# Editing a minibinder against thymidylate kinase

The target is thymidylate kinase from Alteromonadales.

Target sequence: MFIVIEGLDGVGKSTITQALAETIDAEVLSTPGKQFKKIREQLESIYQDNHQARQLFYMSTVVSVSEQVRELVNKGKNVIVDRYWLSTQVYHQWKSENNHFELVDVANRILIPDITIYLNLPLEHRKDRLKERKNNTLEDNLTLTKSADKELNYLYSQLGNANVSGRWISIKTNAAVDDIVKSICAELRN

Starting binder sequence: MSKKERHEIGIDQHAAMQELMDDPGTSPADLAELQRVQLAVLQSEPEAVLAEARALIERVRAKQ

This is the structural model for those sequences.
């Protein structure tokens, strides 16, 4: 089974991903993925405010992760991917005022997840969790305005209800981790 | 009204409808209507759908 987890920073995505992976015995991948860490750091310095070039890089990492998922699923493994195609669409559409790439032909060639889980949390709770994290970027903090929170949640909901997400579900994370994972597992059995 | 203006109204209405759906005082009938209209806003932002959402938000808020 191929599962994607999406959500804004501070919703508890890492904790829930780990707990779900343990419950269903799943491999965990992420985009851009740890193999791109050094390249990402170099490209962020080179590209700077070239949002289109940055988006193309992140989209290429999704294509790469898609092939890794295909191999694992073909071996009978469950796979959870932390951020996927939607992250390359939502964040770049938000930052670029609709001057971004959709690249529908690429979207049609990557592996479609069985389910995409959108984790959401009210803004005030997201603020509290990000304050505790201490290693937040300036970009993380930009998502904490009321207008950014509304727009990002809207874009995720709007784009997530498209075929590229597979089955789309939205789950609130202001509950105990075990209860959230139970809700996810119930959705996986449908 | 421009596409950009309709999009910004859609953002605010989506958030307002979500707030009403999260309110435990919202009736099951109003929940169903909020869900339907919120999805309609997400799919397309024509002026008629935005007007329907505005009227629904006002009507449900008046019951709170």
């Amino acid at each position: 089974m191929f599962i994607v987890i999406e959500g804004l920073d501070g919703v508890g995505k890492s904790t829930i991903t780990q707990a779900l992976a343990e419950t269903i015995d799943a491999e965990v991948l992420s985009t851009p993925g740890k193999q791109f860490k050094k390249i990402r750091e170099q490209l962020e310095s080179i590209y700077q405010d070239n949002h289109q070039a940055r988006q193309l890089f992140y989209m290429s990492t999704v294509v790469s992760v898609s092939e890794q998922v295909r191999e694992l699923v073909n071996k009978g493994k469950n796979v959870i991917v932390d951020r996927y195609w939607l992250s390359t669409q939502v964040y770049h559409q938000w930052k670029s005022e609709n001057n971004h790439f959709e690249l529908v032909d690429v979207a049609n060639r990557i592996l479609i997840p069985d389910i995409t889980i959108y984790l959401n949390l009210p803004l005030e709770h997201r603020k509290d969790r990000l304050k505790e994290r201490k290693n937040n970027t300036l970009e993380d903090n930009l998502t904490l305005t009321k207008s950014a929170d509304k727009e990002l949640n809207y874009l995720y909901s709007q784009l997530g209800n498209a075929n590229v997400s597979g089955r789309w579900i939205s789950i609130k994370t202001n509950a105990a981790v075990d209860d959230i994972v139970k809700s996810i597992c119930a959705e996986l059995r449908n | 009204m421009s596409k950009k203006e309709r999009h910004e109204i859609g953002i605010d209405q989506h958030a307002a409808m979500q707030e009403l759906m999260d309110d435990p005082g919202t009736s099951p009938a109003d929940l169903a209507e909020l869900q339907r209209v919120q999805l309609a806003v997400l799919q397309s932002e024509p002026e008629a759908v935005l007007a329907e959402a505005r009227a629904l938000i006002e009507r449900v808020r008046a019951k709170q």

All structures and binding outcomes described here were predicted computationally, and none was measured.

## Design 1: Gly10→Ala

Gly10, in the binder's first helix, only grazed the target's Tyr154. With Gly10→Ala introduced, predicted affinity held roughly steady. The added methyl group rested against the tyrosine, but apparently contributed too little to matter. The starting design remained the parent, the best design so far and the basis for the next edit.

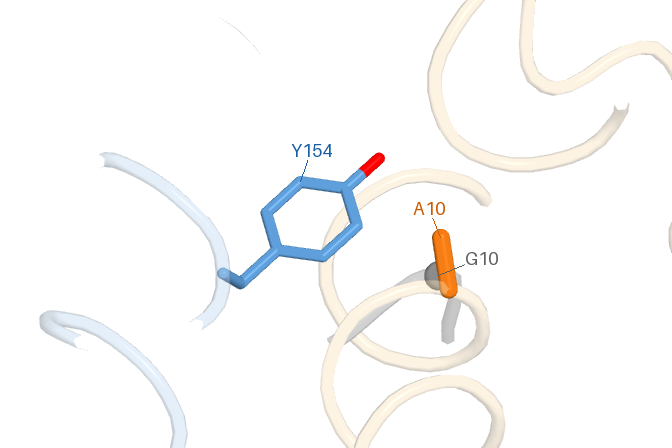
Gly10→Ala beside the target's Tyr154, with the old side chain gray, the new one orange and target residues blue. Each close-up shows one of several predicted models, with close polar atoms joined by dashes; the text counts only contacts that most of the models share.

## Design 2: Asp22→Ile

Asp22, farther along the first helix, formed a salt bridge with the target's Lys172. When Asp22→Ile was introduced, modelled binding weakened. Isoleucine hardly reached the lysine and had no charge to offer it, so losing the ion pair was the likely cost. Asp22 was kept.

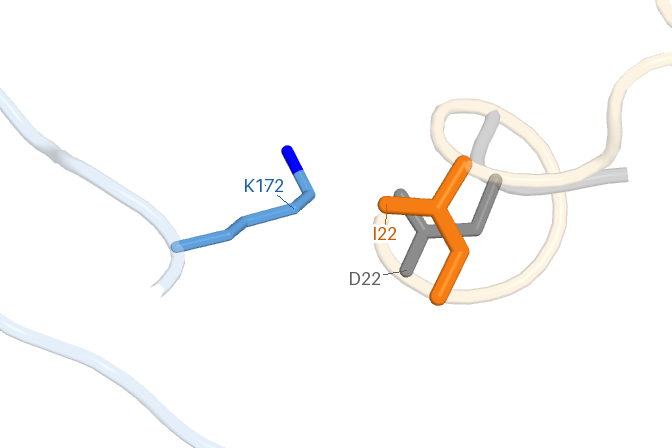
Asp22→Ile near the target's Lys172.

## Design 3: Ile11→Phe

Ile11, in the first helix, lay against the target's Lys150, Glu151 and Tyr154. Had Ile11→Phe been adopted, the target was expected to be held far more weakly. The binder could no longer be placed reliably, leaving no contacts to interpret. Plausibly, a rigid ring could not fit the space that isoleucine filled. The parent stood.

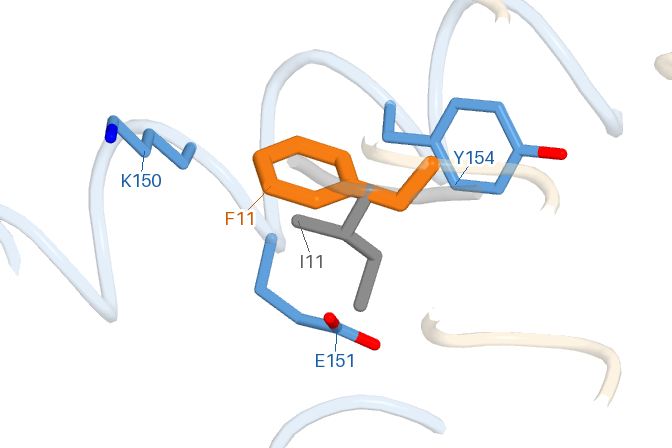
Ile11→Phe with the target's Lys150, Glu151 and Tyr154.

## Design 4: Glu45→Phe

Glu45, in a binder loop, hydrogen-bonded to the target's Tyr154 and Gln158. The predicted outcome for Glu45→Phe was a loss of affinity. Phenylalanine merely brushed Tyr154, and its ring could not replace those bonds. The binder's His14 gained a hydrogen bond to the target's Ser157, which apparently did not compensate. The edit was dropped.

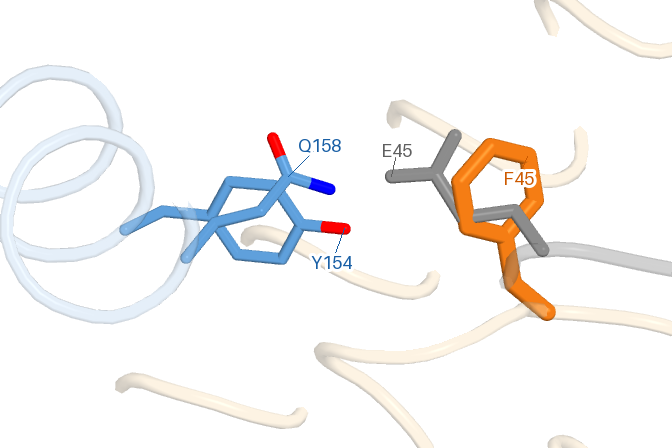
Glu45→Phe with the target's Tyr154 and Gln158.

## Design 5: Asp12→Trp

Asp12, in the first helix, made a salt bridge with the target's Lys150. With Asp12→Trp in place, computed affinity stayed about level. Tryptophan lay against the lysine, and contact with its broad ring may have offset the lost charge pairing. The parent was unchanged.

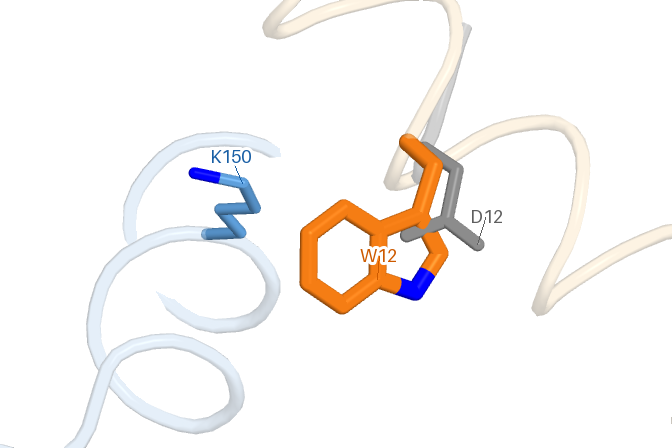
Asp12→Trp beside the target's Lys150.

## Design 6: Leu42→Val

Leu42, in the binder's second helix, pressed against the target's Tyr154, Ser157 and Gln158, and its backbone hydrogen-bonded to Gln158. When Leu42→Val was introduced, predicted binding improved.

Valine touched the same residues, although the backbone bond was absent from this model. Meanwhile the binder's His14 gained packing and a hydrogen bond with Ser157. The shorter side chain may have let the binder settle closer to the target's helix. This design became the parent.

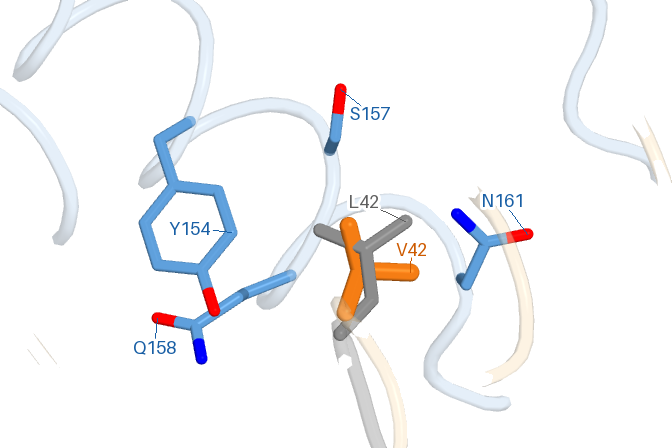
Leu42→Val with the target's Tyr154, Ser157, Gln158 and Asn161.

## Design 7: His7→Arg

His7, early in the first helix, rested on the target's Tyr154. With His7→Arg adopted, the target was expected to be held more tightly.

Arginine kept the tyrosine contact and added a hydrogen bond to the target's Gln158. Its length probably suited both jobs, with a flexible stem for packing and a polar tip for bonding. The gain came even though the binder's Val41 lost its packing and backbone hydrogen bond with Tyr154. The new parent carried both Arg7 and Val42.

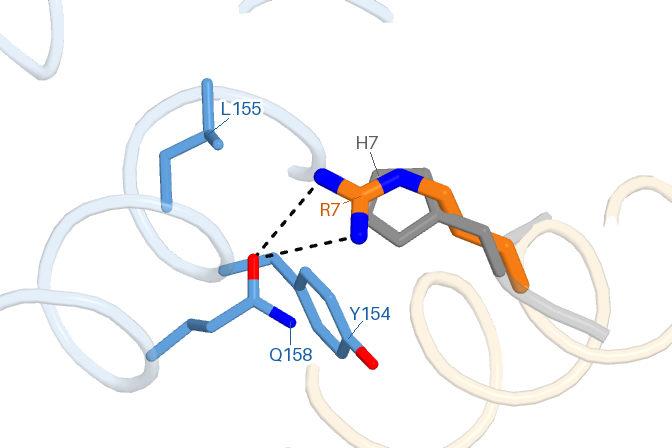
His7→Arg with the target's Tyr154, Leu155 and Gln158.

## Design 8: His14→Met

In the parent, His14 of the first helix sat against the target's Asn153, Tyr154 and Ser157, and hydrogen-bonded to the serine. For His14→Met, the prediction was a large loss of affinity. No dependable binding arrangement emerged. Methionine lacks both the flat ring and the polar nitrogens of histidine, and either could have mattered on this partly polar patch. His14 stayed.

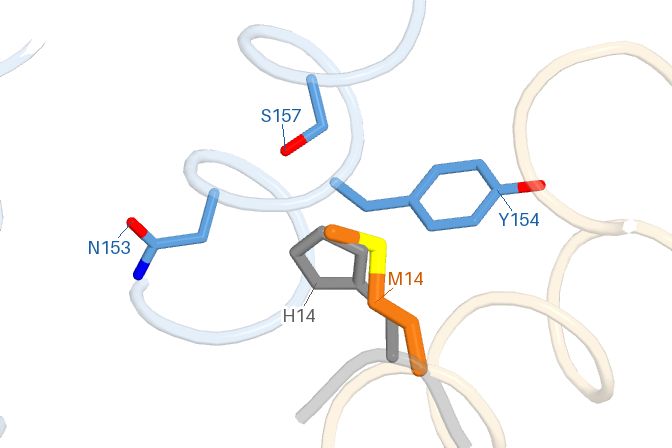
His14→Met with the target's Asn153, Tyr154 and Ser157.

## Design 9: Ala62→Gly

Ala62, near the end of the binder's third helix, had no consistent contact with the target. With Ala62→Gly introduced, modelled affinity was essentially unchanged. Glycine made no lasting contact either, and any loosening of the helix so near the chain's end probably mattered little. The edit was not carried forward.

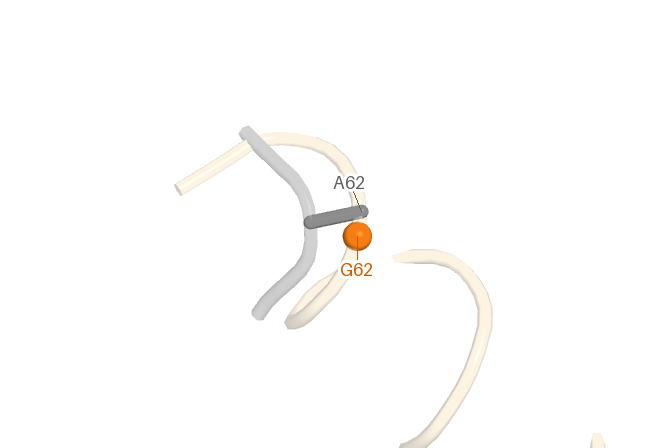
Ala62→Gly, with no target residue close enough to be drawn.

## Design 10: Leu39→His

Leu39, in the second helix, leaned on the target's Asn161. When Leu39→His was made, predicted binding stayed about the same. Histidine preserved the contact, suggesting that this position accepted either a greasy or a polar side chain of moderate size. The parent kept Leu39.

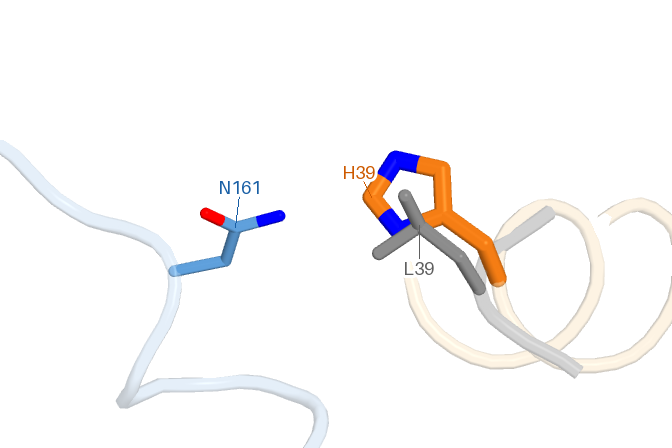
Leu39→His beside the target's Asn161.

## Design 11: Asp12→Met

The binder's Asp12 was still paired with the target's Lys150. Had Asp12→Met been adopted, the modelled hold on the target would have been weaker. Methionine formed no stable contact. Tryptophan, in an earlier parent, had also given up the salt bridge but stayed against the lysine, so the cost here probably came from leaving nothing in the bridge's place. Asp12 was retained.

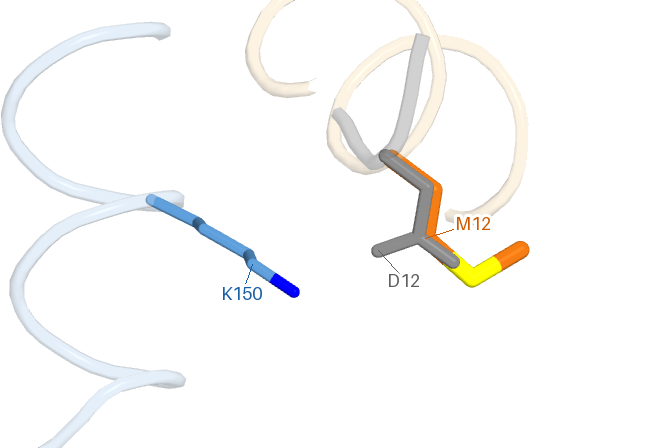
Asp12→Met near the target's Lys150.

## Design 12: Ala15→Met

Ala15, in the first helix, sat against the target's Lys150. The computed outcome for Ala15→Met was a steep drop in affinity. Methionine still touched the lysine, so the contacts alone did not explain the result. One possibility is that a long side chain crowded a spot where the helices approached closely. The edit was discarded.

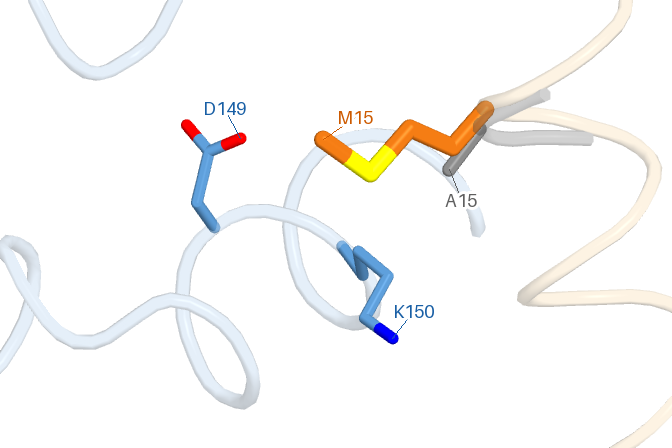
Ala15→Met with the target's Asp149 and Lys150.

## Design 13: Gln18→Lys

Gln18, in the first helix, only skimmed Asn120 on a strand of the target. With Gln18→Lys introduced, predicted affinity fell. Lysine's contact was just as faint and offered no explanation. Added positive charge may have been unwelcome on a helix that faced the target's Lys150 and Lys172. The parent stood.

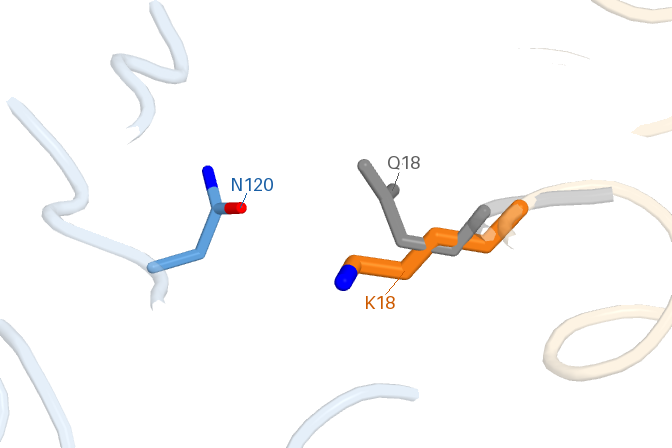
Gln18→Lys near the target's Asn120.

## Design 14: Arg7→Trp

The binder's Arg7 lay on the target's Tyr154 and hydrogen-bonded to Gln158. When Arg7→Trp was introduced, computed binding weakened. Tryptophan spread across the target's Tyr154, Leu155 and Gln158, and the binder's Val41 regained its backbone bond to Tyr154. However, the hydrogen bond from position 7 to Gln158 was gone, and broader packing apparently could not replace it. Arg7 stayed.

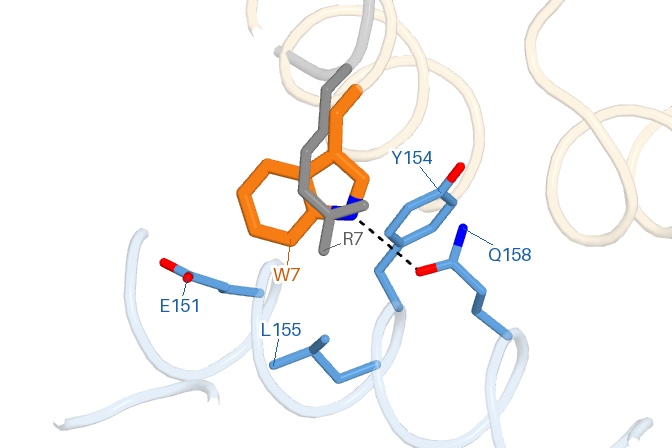
Arg7→Trp with the target's Glu151, Tyr154, Leu155 and Gln158.

## Design 15: Arg7→Ser

This edit also replaced Arg7, the binder's link to the target's Tyr154 and Gln158. Had Arg7→Ser been adopted, the target was expected to be held less tightly. Serine kept no regular contact, and the binder's Glu45 stopped packing against Tyr154. Serine can form hydrogen bonds, but it was probably too short to reach a partner. The parent was retained.

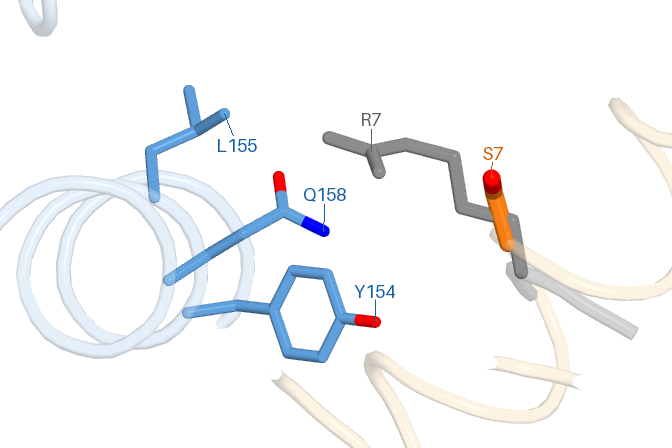
Arg7→Ser with the target's Tyr154, Leu155 and Gln158.

## Design 16: Arg7→Pro

The edit again removed the binder's Arg7, which spanned the target's Tyr154 and Gln158. The prediction for Arg7→Pro was a severe loss of affinity. As with serine, position 7 lost steady contact and Glu45 lost its packing on Tyr154, but here the binder also shifted on the target. Proline has no backbone amide hydrogen and may have distorted the first helix, which would explain the heavier penalty. It was not adopted.

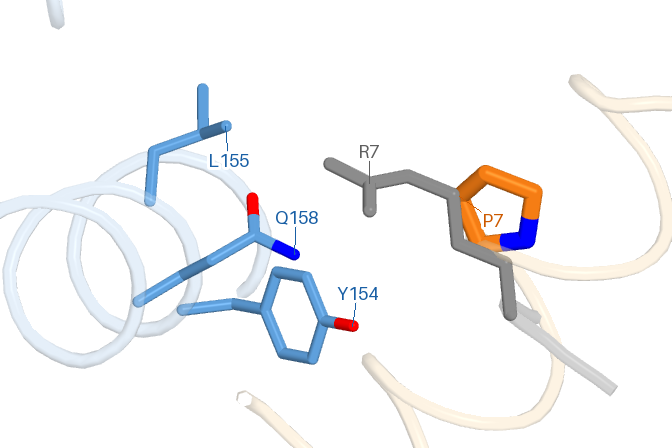
Arg7→Pro with the target's Tyr154, Leu155 and Gln158.

## The best design and what the predictions favor

Design 7, carrying Leu42→Val and His7→Arg, was the best overall. It was predicted to bind better than the starting design, and its interface was modelled with confidence.

Final binder sequence: MSKKERREIGIDQHAAMQELMDDPGTSPADLAELQRVQLAVVQSEPEAVLAEARALIERVRAKQ

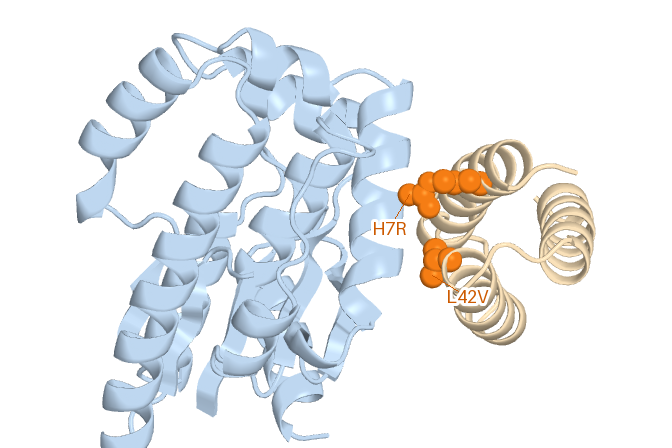
The whole final complex, with the target pale blue, the binder pale orange and the side chains that differ from the start as orange spheres.

The interface centered on the target's helix around Tyr154, which the binder's Arg7, Ile11, His14, Val42 and Glu45 all touched. Here the predictions favor compact aliphatic side chains at binder positions 11 and 42, and a small one at 15, facing the target's Lys150. Around these they favor well-placed polar groups: a long donor at 7 reaching Gln158, histidine at 14 bonding to Ser157, and glutamate at 45 bonding to Tyr154. In the final model, Val42's backbone also bonded to Gln158.

Toward the edges, the predictions favor aspartate at binder positions 12 and 22, opposite the target's Lys150 and Lys172, although tryptophan was tolerated at 12 and Asp22 showed only packing in the final model. Positions 10, 39 and 62 were indifferent to the edits tried.

The predictions argue most strongly against extra bulk at binder positions 11 and 15, methionine at 14 and proline at 7. They also disfavor lysine at 18, a short side chain at 7, and trading a hydrogen bond or salt bridge for a hydrophobic group that hardly reaches the target.